The target was a CNP1-like family protein from Tepidimonas ignava.

Target sequence: MQRLRRTLNVALLAAGLLSTPAVHAQWLTDPNRDWREAEAPPPPGWRAERLVPFVPSVHSELRFGVDADSVTLGPDGVIRYVIVAHSASGAVNAWYEGLRCATGQVKTYAHWNPGPPGQWQPHPNPTWRNLGGEFASRPAVALARGGFCDGATPNGRPADMVRALRQHRTLDR

Starting minibinder sequence: MKSRFTPEELEKIEDAFLIGPAEAQKIVKKYGLSKEQVEGIRKVLFYGASEEDKRALRALLDSKKQ

Structure prediction before any mutation:
Amino acid sequence: MQRLRRTLNVALLAAGLLSTPAVHAQWLTDPNRDWREAEAPPPPGWRAERLVPFVPSVHSELRFGVDADSVTLGPDGVIRYVIVAHSASGAVNAWYEGLRCATGQVKTYAHWNPGPPGQWQPHPNPTWRNLGGEFASRPAVALARGGFCDGATPNGRPADMVRALRQHRTLDR
Amino acid sequence: MKSRFTPEELEKIEDAFLIGPAEAQKIVKKYGLSKEQVEGIRKVLFYGASEEDKRALRALLDSKKQ
Repeated sequence: MQRLRRTLNVALLAAGLLSTPAVHAQWLTDPNRDWREAEAPPPPGWRAERLVPFVPSVHSELRFGVDADSVTLGPDGVIRYVIVAHSASGAVNAWYEGLRCATGQVKTYAHWNPGPPGQWQPHPNPTWRNLGGEFASRPAVALARGGFCDGATPNGRPADMVRALRQHRTLDR
Repeated sequence: MKSRFTPEELEKIEDAFLIGPAEAQKIVKKYGLSKEQVEGIRKVLFYGASEEDKRALRALLDSKKQ
């Protein structure tokens, strides 16, 4: 009598386990559990006439732009692009980075070396940096908020991101 | 402990490092930045910094004394 009751209790526990696989949706939808970064394409060329201006800070004297034709969305969900900064004195820098909206992170793949001749200088072991918190990347935060991310997801296609960025530059105040 | 640099000064330091090595060298000389501070700034801006690296950089930027 008592062993049959305990056996029935064990069967109930087993049935409870069988009824919970669908409740584990959080584990199955975790974007980082199975995620792998794709091989980043080589940094593209950039041109001044293709730059879409954006403002990381109203206090910065640098003029920031993203090359509209450099913006891509990889199969890994990473948005990759070239940023160019100009100083009032005429100095120019550019860097190639990837933005992951799902995790709020950015990675810098290469810096532009002006030369002569101008060429990309790759970073040997780039790592992901958080967009939030202390010492956050001001340019990447501005792009994420200015039209590249829709919360934790890329904002449509690259053309949609660039279009949104052009519209947000007038509302960045 | 108060920061040695105002938020505006920190942004100017960051901008110099964002724009390139010549401007970075000028800002290093202007503010007397140590090699450790320069390395920390480059890590946070481009290379990736651990939370320990960020705390160390903040301590260096806050505690520089004459």

All structures and outcomes described here were computed predictions, not measurements.

## Variant 1: K54V

K54V replaced a lysine in the binder's fourth helix that lay against target F135. The sequence containing it was predicted to bind more loosely than the parent, the best design so far. Valine touched target E134 instead, probably being too short to reach the ring, and several backbone hydrogen bonds rearranged. As with every variant that fell short, the parent was retained.

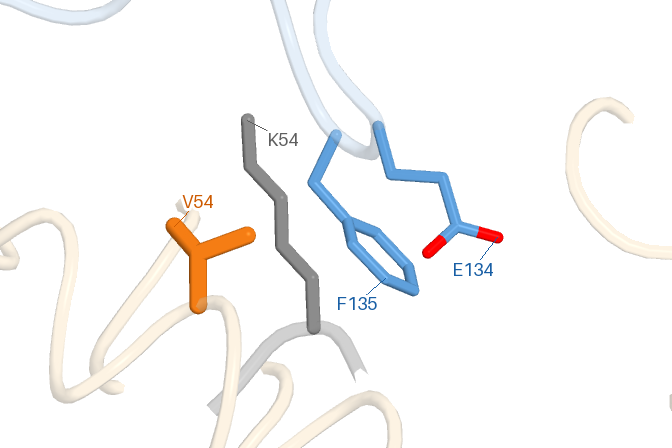
K54V beside target E134 and F135, with the old side chain gray, the new one orange and target residues blue. Only one of the repeated predictions is pictured each time, with dashes for its possible hydrogen bonds; the description keeps to bonds found in a majority of the models.

## Variant 2: D15T

D15, in the first helix, hydrogen-bonded to target S60, touched L62 and formed a salt bridge with R138. D15T made the binder, by prediction, far looser than the parent. The complex could not be modelled reliably, but losing the charge that paired with R138 was a plausible cause.

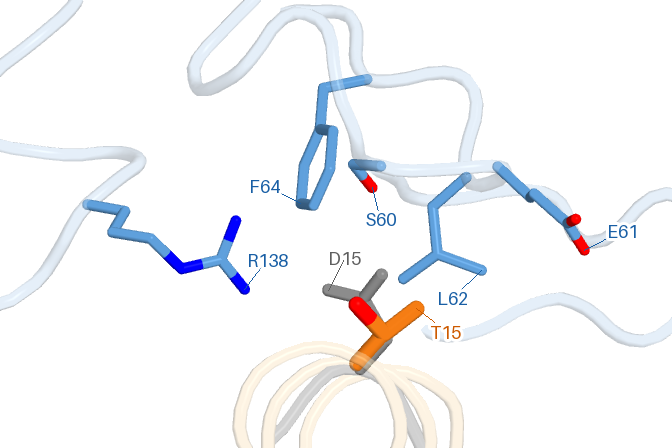
D15T laid onto the parent's pose, near target S60, L62 and R138.

## Variant 3: D15M, F46S

D15M removed the same aspartate, while F46S replaced a third-helix residue that contacted target H111 and, through its backbone, R129. Predicted binding was sharply down. No dependable pose emerged, and the loss of the charge could not be separated from that of the ring.

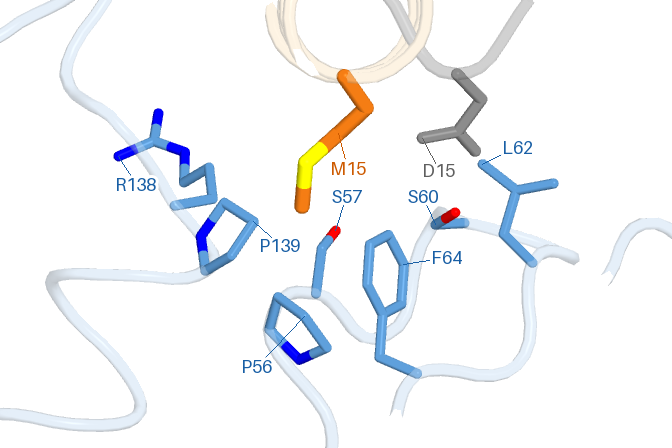
D15M near target S60, L62 and R138.

## Variant 4: L18V

L18V shortened a first-helix leucine that rested against target F64 and W95, with a backbone hydrogen bond to N93. Recognition of the target was expected to deteriorate. Valine kept W95 and N93 but exchanged F64 for L62, suggesting that leucine's length helped fill this aromatic site.

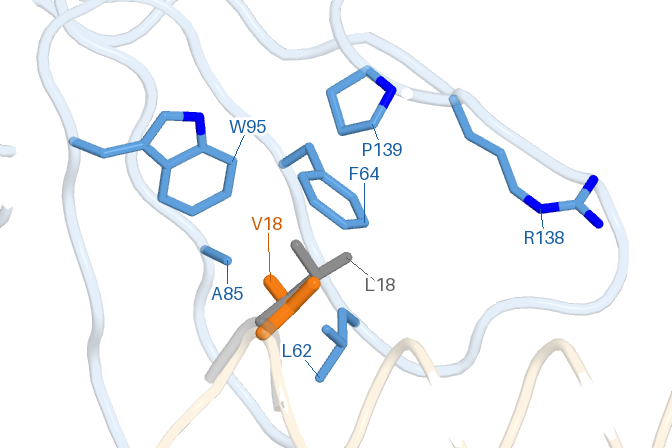
L18V among target L62, F64 and W95.

## Variant 5: E11P, E14D, E23A

E11 hydrogen-bonded to target S57 and touched H59 and R138, E14 paired with R138, and E23 grazed S89. The sequence containing E11P, E14D and E23A was predicted to bind far more loosely. Its placement was uncertain. Proline may have distorted the first helix, and aspartate may have fallen short of R138.

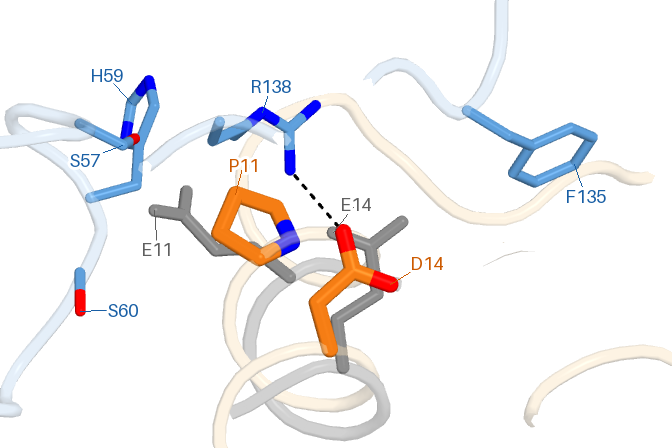
E11P and E14D near target S57, H59 and R138.

## Variant 6: R4K, F5L, Y47D

R4K and F5L altered loop residues without stable target contacts. Y47D replaced a third-helix tyrosine that leaned on target H123 and made a backbone hydrogen bond to T127. Together they gave a tighter predicted binder, which became the parent. D47 kept the backbone bond and hydrogen-bonded to H123, while binder F46 gained contact with H123 and binder L10 with F135. The new polar bond plausibly helped, although no substitution was tested alone.

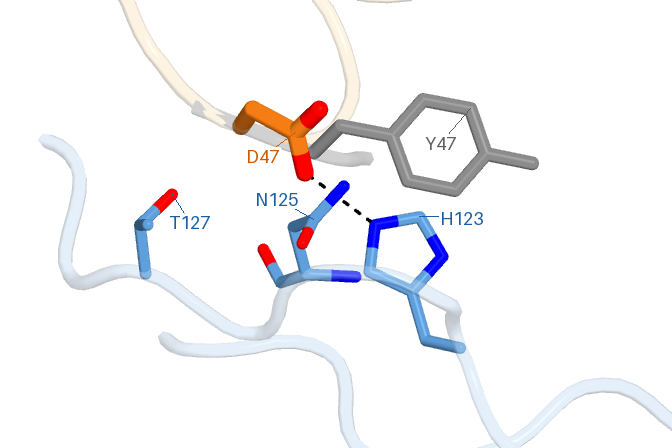
Y47D beside target H123 and T127.

## Variant 7: E11S, K54M, L57Y

E11S removed the glutamate beside target S57, H59 and R138, while K54M and L57Y replaced residues lying against target F135. Computed binding fell steeply. Serine kept H59 and bonded to the target's S60 backbone, but lost S57 and R138. Neither methionine nor tyrosine held F135, so two regions had probably weakened together.

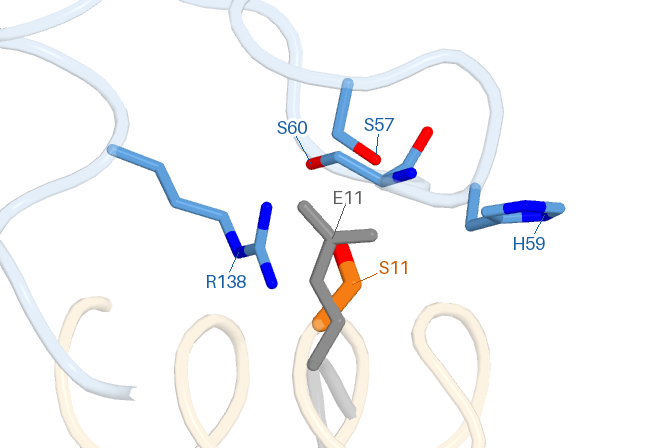
E11S near target S57, H59, S60 and R138.

## Variant 8: I19Y

I19, in the first helix, nestled among target L62, A85, H86, S87, A91 and V92. With I19Y, recognition was expected to deteriorate severely. The variant could not be placed with confidence; tyrosine was presumably too bulky for this pocket.

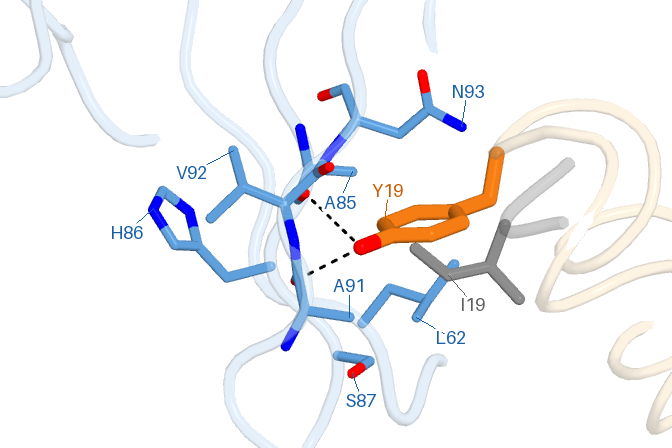
I19Y among target L62, A85, S87 and V92.

## Variant 9: E8I, D47A

E8 only brushed target H59, whereas D47 hydrogen-bonded to H123 and, through its backbone, T127. The sequence containing E8I and D47A was predicted to bind much more loosely. Isoleucine settled against H59, and alanine retained backbone bonding to T127. The missing H123 bond was the likelier cause, though this was not isolated.

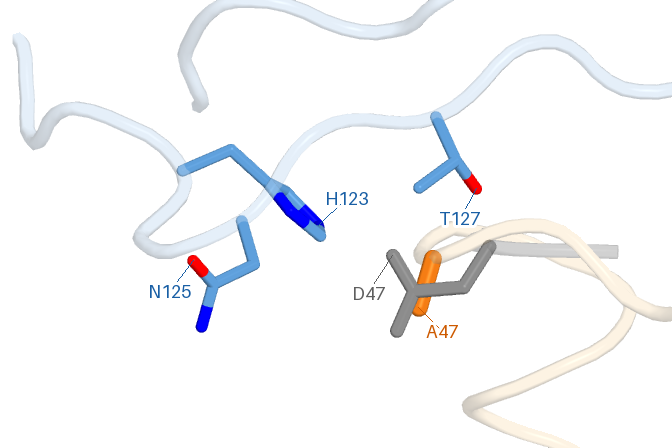
D47A beside target H123 and T127.

## Variant 10: P7K, E8K

P7K and E8K changed the start of the first helix, where proline had no lasting target contact and glutamate skimmed target H59. The pair made a tighter predicted binder and was carried forward. K8 lay against H59, while K7 made no consistent contact. Isoleucine had also reached H59, so altered charge or helix geometry may have contributed.

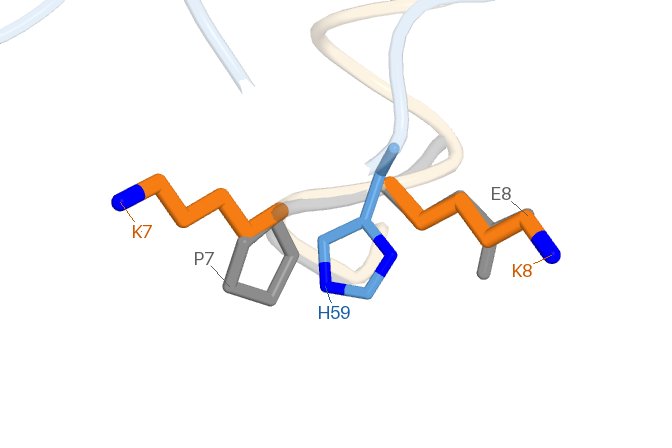
P7K and E8K near target H59.

## Variant 11: L60A

L60A trimmed a fourth-helix leucine that made no persistent contact with the target. Predicted binding was up, and the variant became the parent. Alanine likewise stayed clear of the target, and binder L45 lost a contact with target F135. The contacts did not explain the gain.

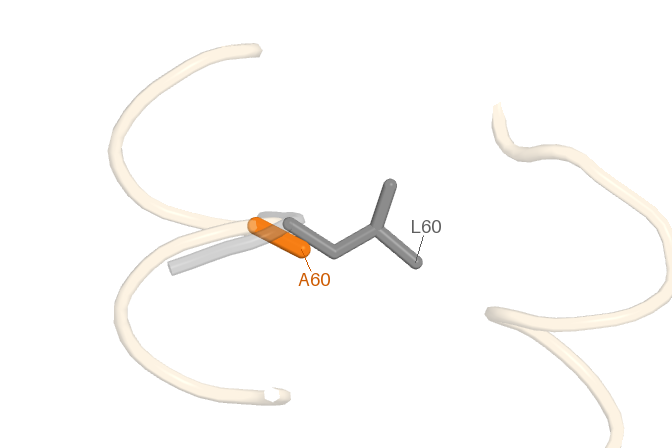
L60A, with no target residue close enough to be drawn.

## Variant 12: E11R, L57V

E11 by now formed a salt bridge with target R138 alongside its S57 and H59 contacts, and binder L57 touched F135. With E11R and L57V, recognition was expected to worsen. Valine still reached F135, but R11 brought positive charge close to R138, and binder E14 and D15 also lost their bridges to it. Repulsion probably disrupted this acidic cluster.

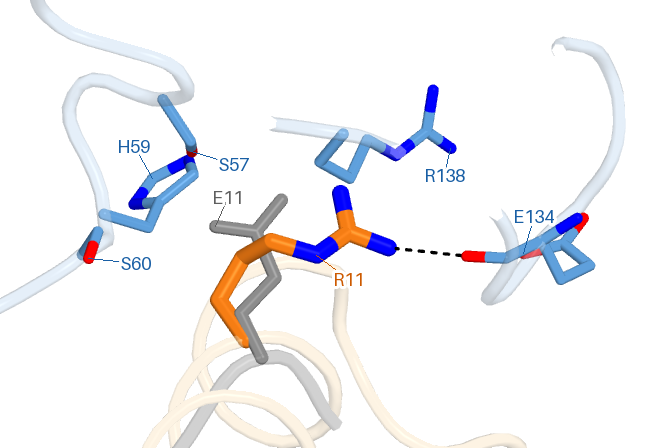
E11R near target S57, H59 and R138.

## Variant 13: I19W

I19W replaced the isoleucine in the pocket between target L62 and V92. The resulting sequence was predicted to bind far more loosely. Tryptophan hydrogen-bonded to target S87 and the A91 backbone but lost A85, H86 and V92, and binder E11 lost its salt bridge. New hydrogen bonds apparently could not offset a poorer fit.

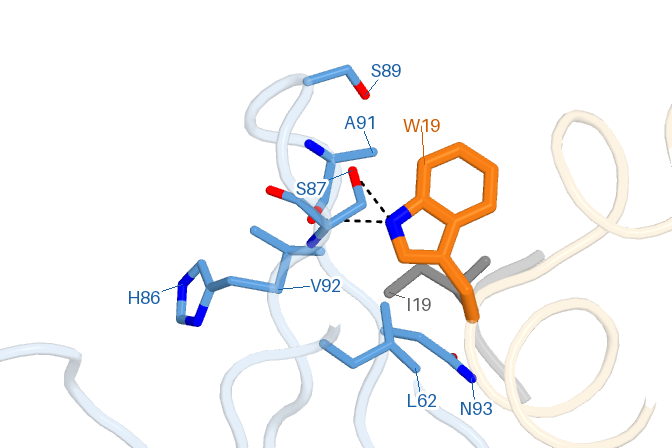
I19W among target L62, S87, A91 and V92.

## Variant 14: E14P, L18V, L61S

E14 contacted target F135 and R138, L18 met F64 and W95, and binder L61 touched F135. E14P, L18V and L61S gave a far looser predicted binder, with no trustworthy pose. L18V had already been unfavorable alone; a mid-helix proline and a lost hydrophobic contact probably compounded it.

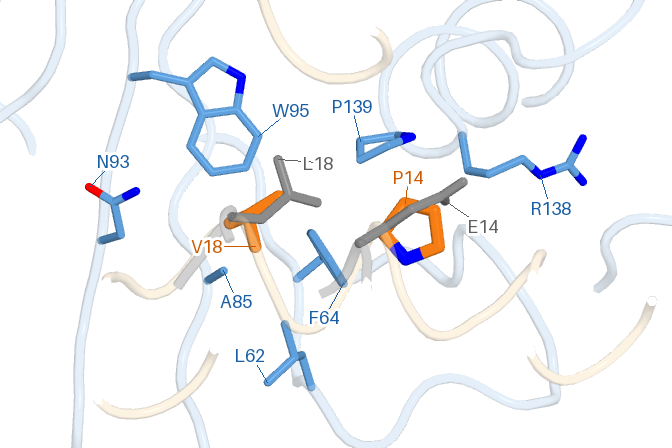
E14P and L18V near target F64, W95 and R138.

## Variant 15: I19Q

I19Q put a polar side chain in place of the isoleucine enclosed by target L62, A85, V92 and their neighbors. Computed binding was down, though less than with tyrosine or tryptophan. Glutamine touched L62 and S87 and bonded to the A91 backbone. Its flexibility perhaps let it fit, without replacing isoleucine's hydrophobic packing.

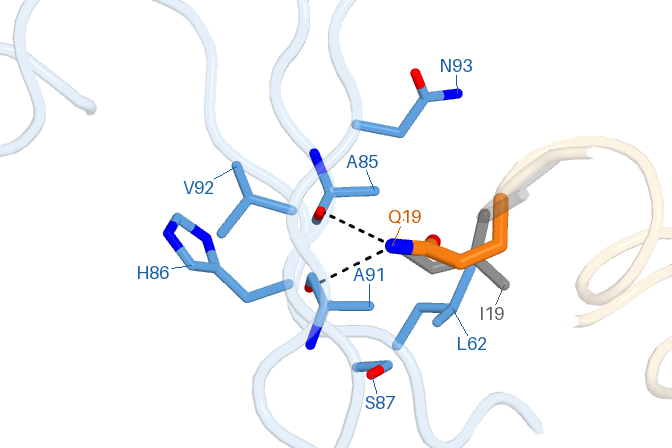
I19Q among target L62, S87 and A91.

## Variant 16: D15F

D15F exchanged the aspartate linking target S60, L62 and R138 for an aromatic ring. Recognition was expected to deteriorate greatly. The modelled arrangement was unreliable, but phenylalanine could supply neither the hydrogen bond nor the salt bridge.

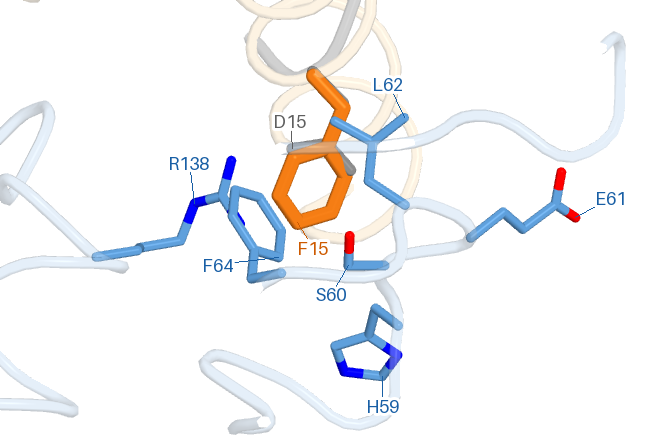
D15F laid onto the parent's pose, near target S60, L62 and R138.

## Variant 17: D15L, D47Y, L57M

D15 bonded to target S60 and R138, D47 to H123 and T127, and binder L57 touched F135. The sequence containing D15L, D47Y and L57M was predicted to bind much more loosely. The binder shifted: L15 met target F64, Y47 met H123 and P124, and M57 kept F135. Binder E14 lost its salt bridge, and K7 and E11 left H59. Removing both aspartates probably cost the polar bonds that positioned the binder.

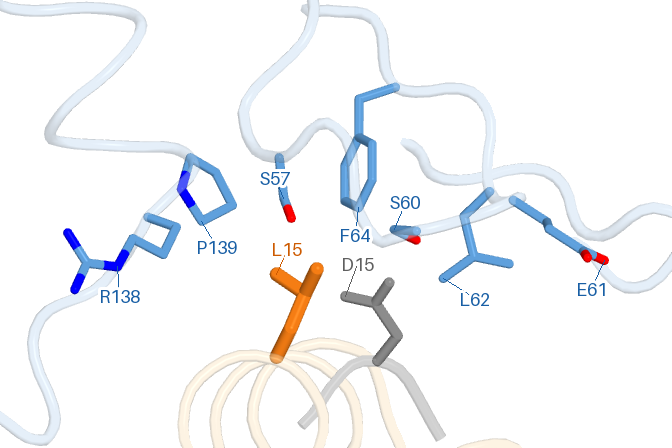
D15L near target S60, F64 and R138.

## Variant 18: K7Y, I19F

In the parent, K7 had come to touch target H59, and I19 filled its pocket. K7Y with I19F made a far looser predicted binder. Tyrosine lost H59, while phenylalanine kept target L62, A85, H86 and S87 but lost A91 and V92. This agreed with the other aromatics at position 19, although K7Y may have contributed.

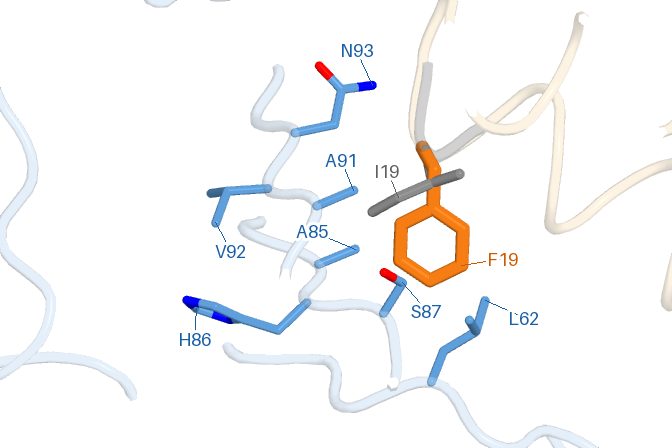
I19F among target L62, A85, A91 and V92.

## The resulting design

The best design was variant 11, carrying R4K, F5L, P7K, E8K, Y47D and L60A. It was predicted to bind far better than the starting design, with a confidently modelled interface.

Final sequence: MKSKLTKKELEKIEDAFLIGPAEAQKIVKKYGLSKEQVEGIRKVLFDGASEEDKRALRAALDSKKQ

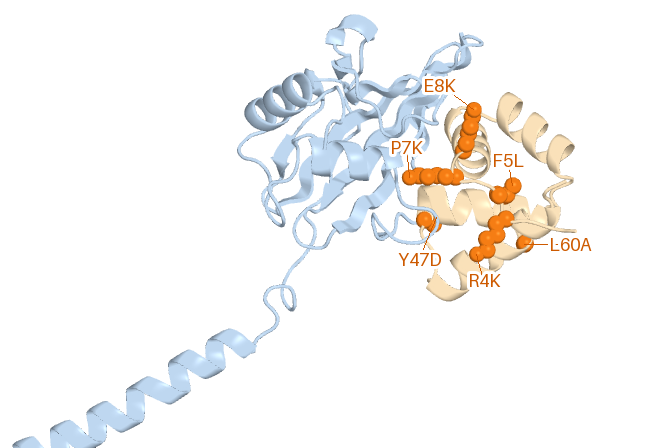
The final complex, with the target pale blue, the binder pale orange and side chains differing from the start as orange spheres.

On the first helix, the predictions favored acidic residues at binder positions 11, 14 and 15 around target R138, with the clearest evidence for D15, which also bonded to S60. Beside them, they favored aliphatic residues of matching size: L18 against target F64 and W95, and I19 in the pocket lined by L62, A85 and V92.

Elsewhere, the preferred designs placed F46 near target H111 and a hydrogen-bonding D47 at H123, with backbone bonds to T127 and R129. Binder V44, K54, L57, R58 and L61 surrounded target F135, and R58 paired with E134. Lysines at 7 and 8 and alanine at 60 were also favored, for less evident reasons.

The predictions argued against uncharged residues at position 15, aromatics or glutamine at 19, and valine at 18 or 54. On the weaker evidence of combined substitutions, they also disfavored positive charge beside target R138 and proline within the first helix.